Interviewer: What chemical problem does this site pose?

Designer: The target, a DUF4773 domain-containing protein from longhorn beetles (Cerambycidae), presents greasy side chains on strands and loops, mixed with polar groups. A binder must cover the former without leaving the latter short of partners. All the structures and binding outcomes here are computed, not measured.

Interviewer: The target sequence is: MNTGKAGQRTSSRYITFNGCRCNGLQCDCCVGIDLANSPHHEVCLIIQIIPNEVTLKGTIRLDGNDIYTGQLDPSVAPVCLPPLPSVCLAINHVDLQKRQACTKLTFVVFTLVKFPCIGQQNGQLVVEANTYV

The starting minibinder is: QTYTIEQLKVMIEFIEELMEAGEFEPGEDDGGEAFYASPDTRKKMSYLRAYLKRQLREAEEAQ

Where does it sit?

Designer: Its first helix lies against the target's Leu35, Pro85, Val87 and Phe107, and its second against Val108 and Phe110. Two binder strands run between these helices.

Interviewer: What does F14W do in the first helix?

Designer: Predicted binding is stronger, so this becomes the parent sequence. In a shifted pose, tryptophan keeps the target's Leu35 and Phe107, trades Val87 for Ala36, Leu84 and Pro85, and hydrogen-bonds to the Ala36 backbone. Its broader ring and NH donor probably suit this partly polar patch.

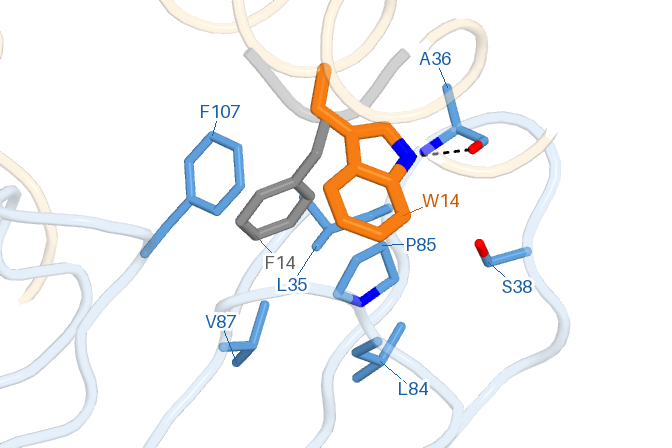
F14W beside target Leu35, Ala36, Pro85 and Phe107, with the old side chain gray, the new orange and target residues blue. The close-ups each come from a single predicted structure, whose polar contacts are dashed; the text goes by what most predictions agree on, which may be fewer bonds.

Interviewer: And D30S/F35L, in the second strand?

Designer: Predicted binding is about the same, and the parent stays. Serine, like aspartate, only grazes the target. Leucine touches target Thr111, giving up phenylalanine's packing and backbone hydrogen bond with Leu112. Binder Glu33 also loses its salt bridge to Lys114. Why these losses cost so little is unclear.

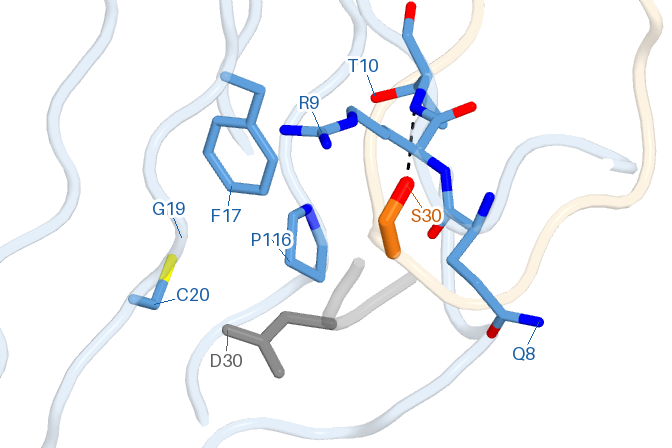
D30S near target Arg9 and Phe17.

Interviewer: What about L48M, in the second helix?

Designer: It makes no real difference to predicted binding and is dropped. The pose shifts, but methionine covers the target's Val108 and Phe110 just as leucine does.

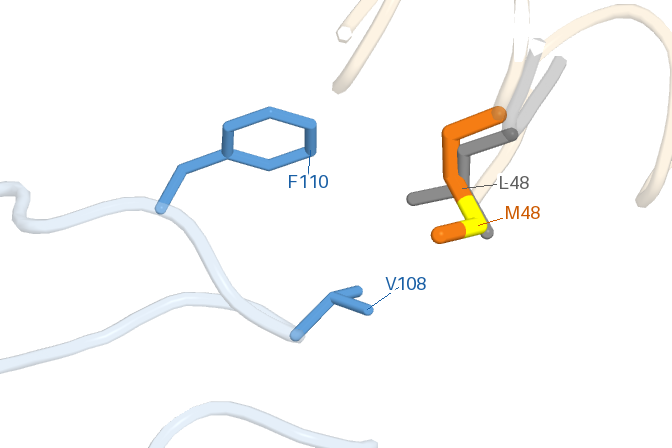
L48M with target Val108 and Phe110.

Interviewer: How does the second-strand swap A34M fare?

Designer: Predicted binding holds level, so alanine stays. It hardly reaches target Leu112, whereas methionine rests against Thr10, Ser11, Ile15 and Val113. More contact need not mean a better design.

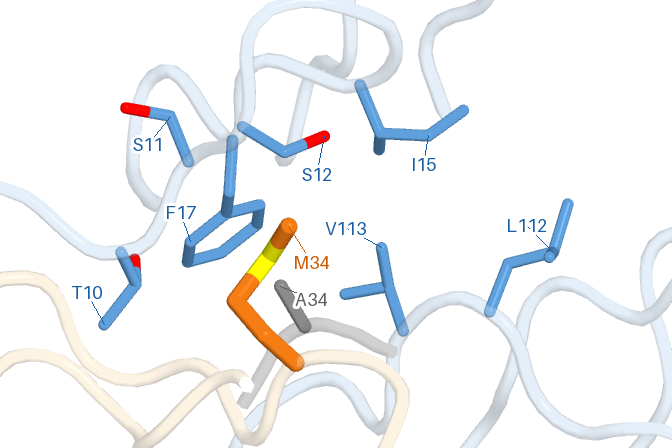
A34M among target Thr10, Ser11, Ile15 and Val113.

Interviewer: What of P26I/G32A, one swap in each strand?

Designer: This design is predicted to bind better, and both swaps carry forward. Proline has no lasting contact and glycine only brushes the target, but both replacements pack against its Phe17. The pose shifts, bringing binder Phe24 onto target Ile15 and breaking the Lys114 salt bridge. Covering the aromatic ring plausibly helps, though neither swap can take sole credit.

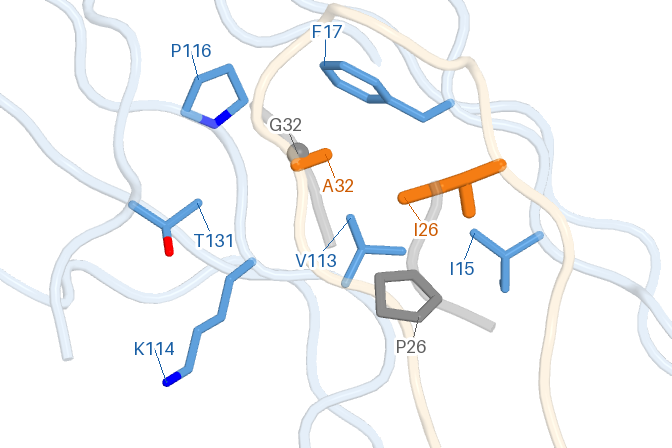
P26I/G32A near target Ile15, Phe17 and Val113.

Interviewer: And F24L, in the first strand?

Designer: Predicted binding is stronger again, giving a new parent. Leucine keeps phenylalanine's contact with target Ile15 and adds Tyr14 and Leu112, while binder Glu25 gains a backbone hydrogen bond to target Ser12. A smaller hydrophobic group may let the strand settle closer.

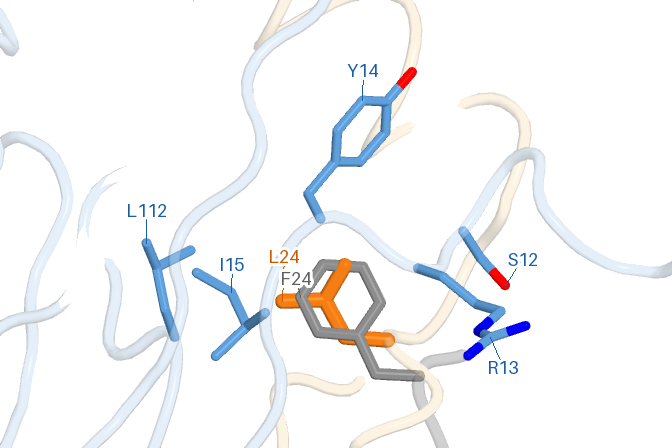
F24L beside target Tyr14, Ile15 and Leu112.

Interviewer: What happens next door with E23V?

Designer: The design is predicted to bind far worse and is discarded. Glutamate merely skims target Ser12, and valine finds no steady partner. The damage seems indirect: the pose moves, and the binder loses both Leu24's contact with Ile15 and Glu25's bond to Ser12.

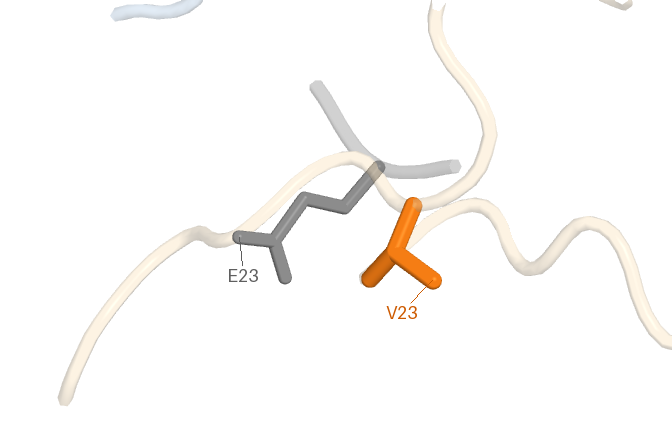
E23V, with no target residue close enough to draw.

Interviewer: How about E33Q/L48I?

Designer: Predicted binding is much weaker, so neither is kept. Glutamine still touches target Lys114 and reaches Tyr132, but lacks glutamate's hydrogen bonds to the Lys114 backbone and Thr131. Isoleucine moves from target Val108 to Phe110. In the shifted pose, binder Leu24 leaves Ile15 and Leu112. Either swap could be responsible.

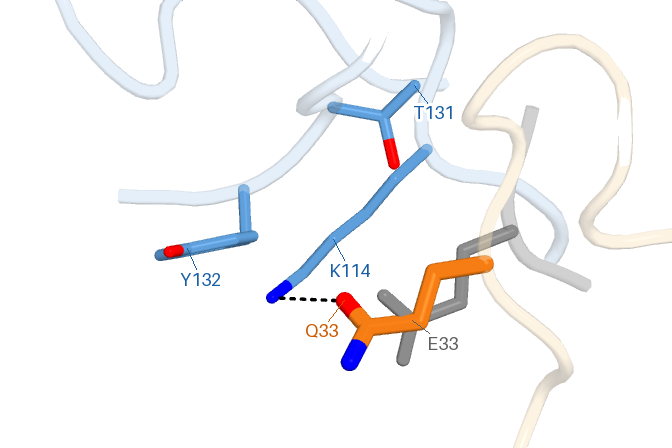
E33Q near target Lys114, Thr131 and Tyr132.

Interviewer: What does A21Y do in the first helix?

Designer: It leaves predicted binding essentially unchanged, and the parent stands. Alanine brushes target Ser12, and tyrosine makes only glancing contacts between Lys5 and Tyr14, apparently finding no pocket.

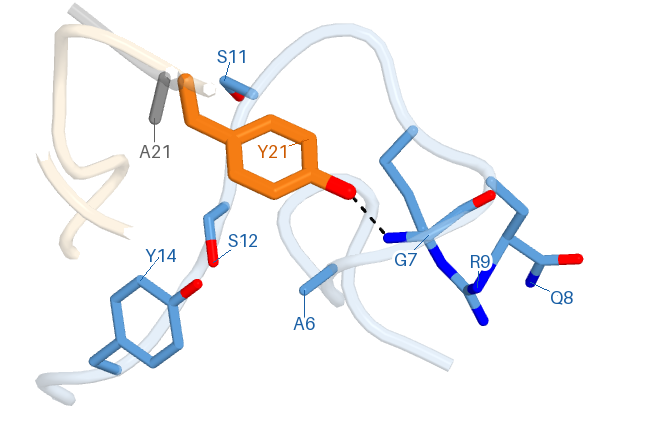
A21Y near target Ala6, Ser11 and Tyr14.

Interviewer: And adding a hydroxyl with F35Y?

Designer: Predicted binding is weaker, so phenylalanine remains. Tyrosine preserves the packing against target Thr111 and Leu112 and the backbone bond to Leu112, so local contacts offer no explanation. Farther off, the binder's Leu24 and Glu25 lose Ile15 and Ser12, respectively.

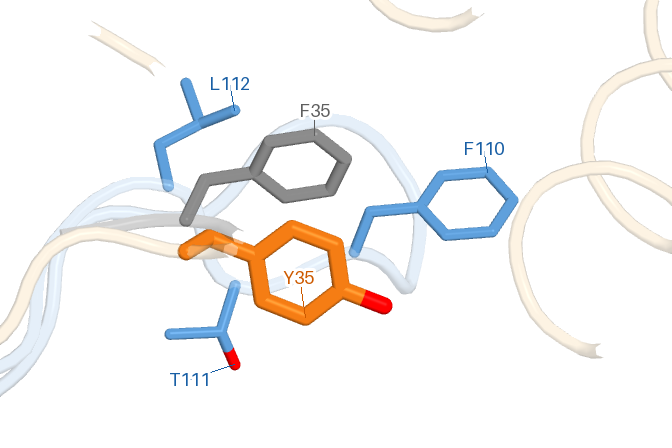
F35Y beside target Phe110, Thr111 and Leu112.

Interviewer: What comes of I26L/M45I?

Designer: The pair is predicted to bind worse and is set aside. Leu26 keeps target Phe17 and bonds to its backbone, but exchanges Ile15 for Val113. Ile45, in the second helix, touches target Phe110 as methionine does. Binder Glu25 loses its Ser12 bond, which may matter, but the swaps cannot be separated.

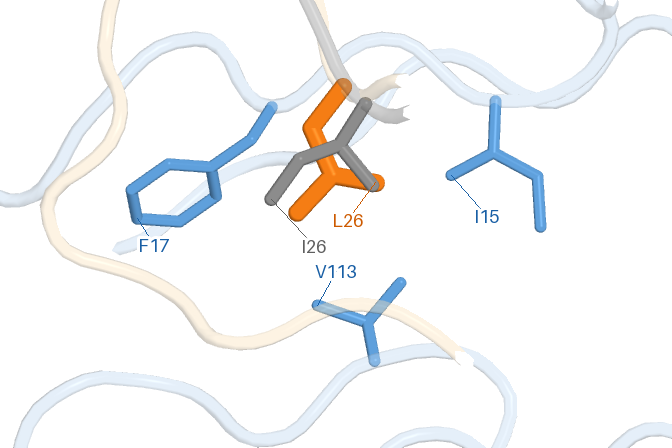
I26L with target Ile15, Phe17 and Val113.

Interviewer: And G27D/F35P, in the strands?

Designer: Predicted binding is far weaker, and the parent stays. Neither residue at binder position 27 holds a target contact. Proline keeps target Thr111 but loses the packing and backbone bond with Leu112. The leucine design tolerates that loss, so proline's rigid backbone, or the aspartate, may do further harm. The pose shifts, and binder Leu24 and Glu25 lose contacts.

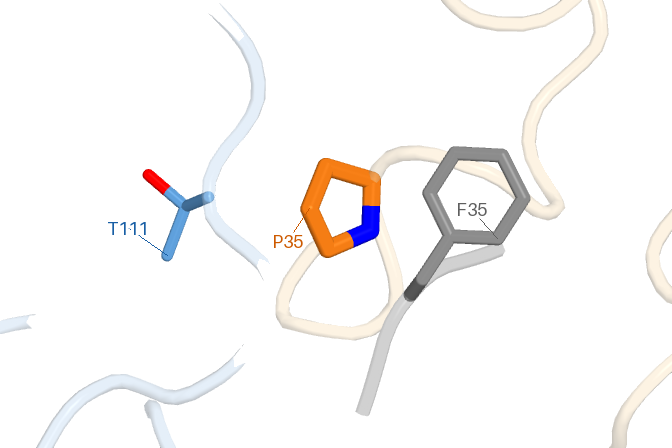
F35P near target Thr111, with the old binder laid onto the new pose.

Interviewer: What about Q7Y/M45V, one in each helix?

Designer: This design is predicted to bind much worse and goes no further. In the parent, Gln7 rests on target Pro85 and Met45 on Phe110. The variant yields no reliable placement, so its contacts cannot tell us why.

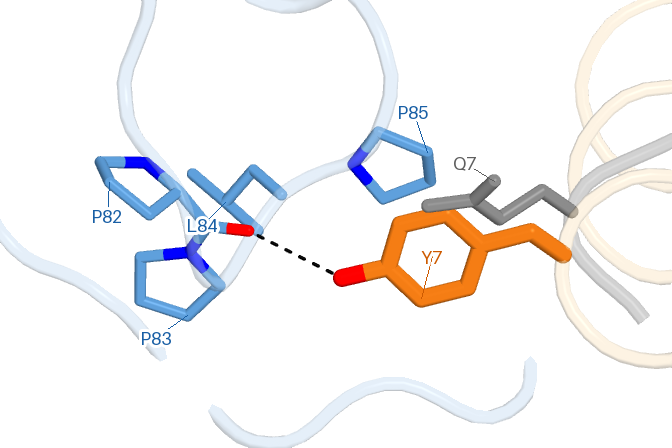
Q7Y near target Leu84 and Pro85.

Interviewer: How does A32D fare in the second strand?

Designer: Predicted binding is much weaker, so alanine is retained. It lies against target Phe17, whereas aspartate has no stable contact. The pose shifts, and binder Ile26 leaves Phe17 too. A carboxylate, costly to strip of water, probably suits this nonpolar spot poorly.

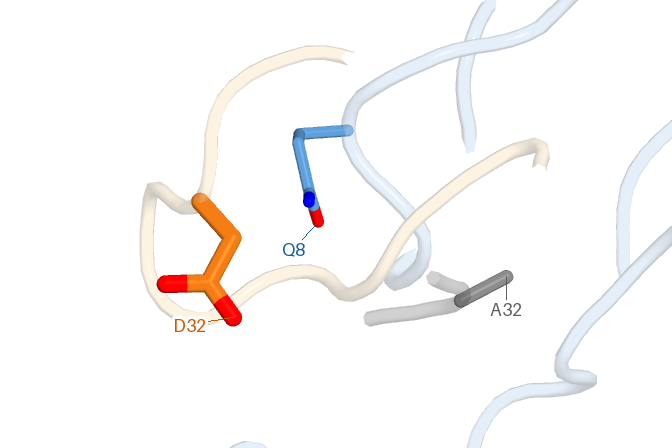
A32D near target Gln8, with the old binder laid onto the new pose.

Interviewer: What does W14I/E17H do to the first helix?

Designer: It is predicted to bind better and becomes the parent, in a different pose. Isoleucine keeps target Leu35 and Phe107, trading tryptophan's Leu84 and Pro85 contacts for Leu112. Histidine packs against target Tyr14 without glutamate's hydrogen bond. Tryptophan's advantage may belong to the earlier pose, and the gain here cannot be assigned to one swap.

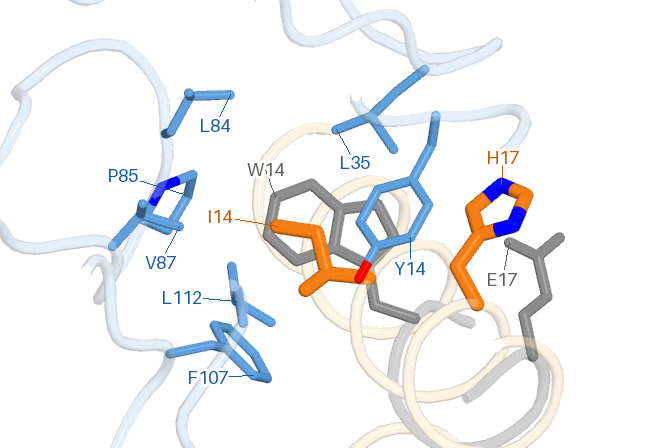
W14I/E17H among target Tyr14, Leu35, Phe107 and Leu112.

Interviewer: And M11I/E23R?

Designer: Predicted binding is far weaker, so both are dropped. Ile11 keeps target Phe107 but loses methionine's reach to Pro85, and arginine lacks glutamate's contact with Thr111. The pose shifts, breaking binder Leu24's backbone bond to target Leu112. Both replacements of Glu23 fare badly, though only valine appears alone.

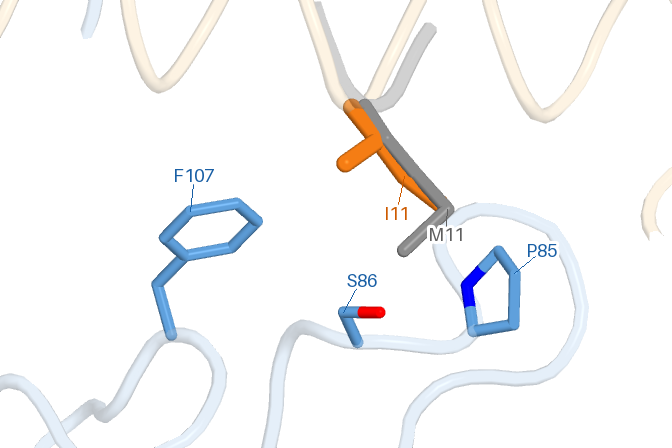
M11I beside target Pro85, Ser86 and Phe107.

Interviewer: Which design is best overall?

Designer: The one carrying F14I/E17H/F24L/P26I/G32A relative to the start. It is predicted to bind far better, with a confidently modelled interface.

Its sequence is: QTYTIEQLKVMIEIIEHLMEAGELEIGEDDGAEAFYASPDTRKKMSYLRAYLKRQLREAEEAQ

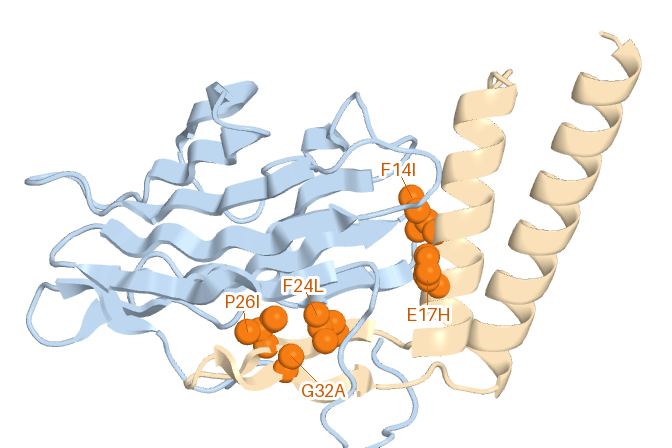
The final complex, with the target pale blue, the binder pale orange and side chains that differ from the start as orange spheres.

Interviewer: So what does this target want from a binder?

Designer: The predictions favor hydrophobic helix faces beside a paired strand. Binder Met11, Ile14, Ile15 and Leu18 together cover the target's Leu35, Pro85, Phe107, Phe110 and Leu112, while Met45 and Leu48 also meet Phe110. Aliphatic Leu24 and Ile26 bond through their backbones to the target strand at Leu112 and Lys114, with Ile26 covering Phe17. Polar binder residues line the rim: Glu13 hydrogen-bonds to Asn37, His17 rests on Tyr14, and Glu25 pairs with Lys114.

The predictions also favor keeping the binder's Glu23, a small uncharged residue at 32 and Phe35 over tyrosine, although these lessons come mostly from the earlier pose. Extra bulk at 21 or 34 brings no predicted gain. Proline at 35 and branched residues at 45 are best treated with caution, since they appear only in unfavorable pairs.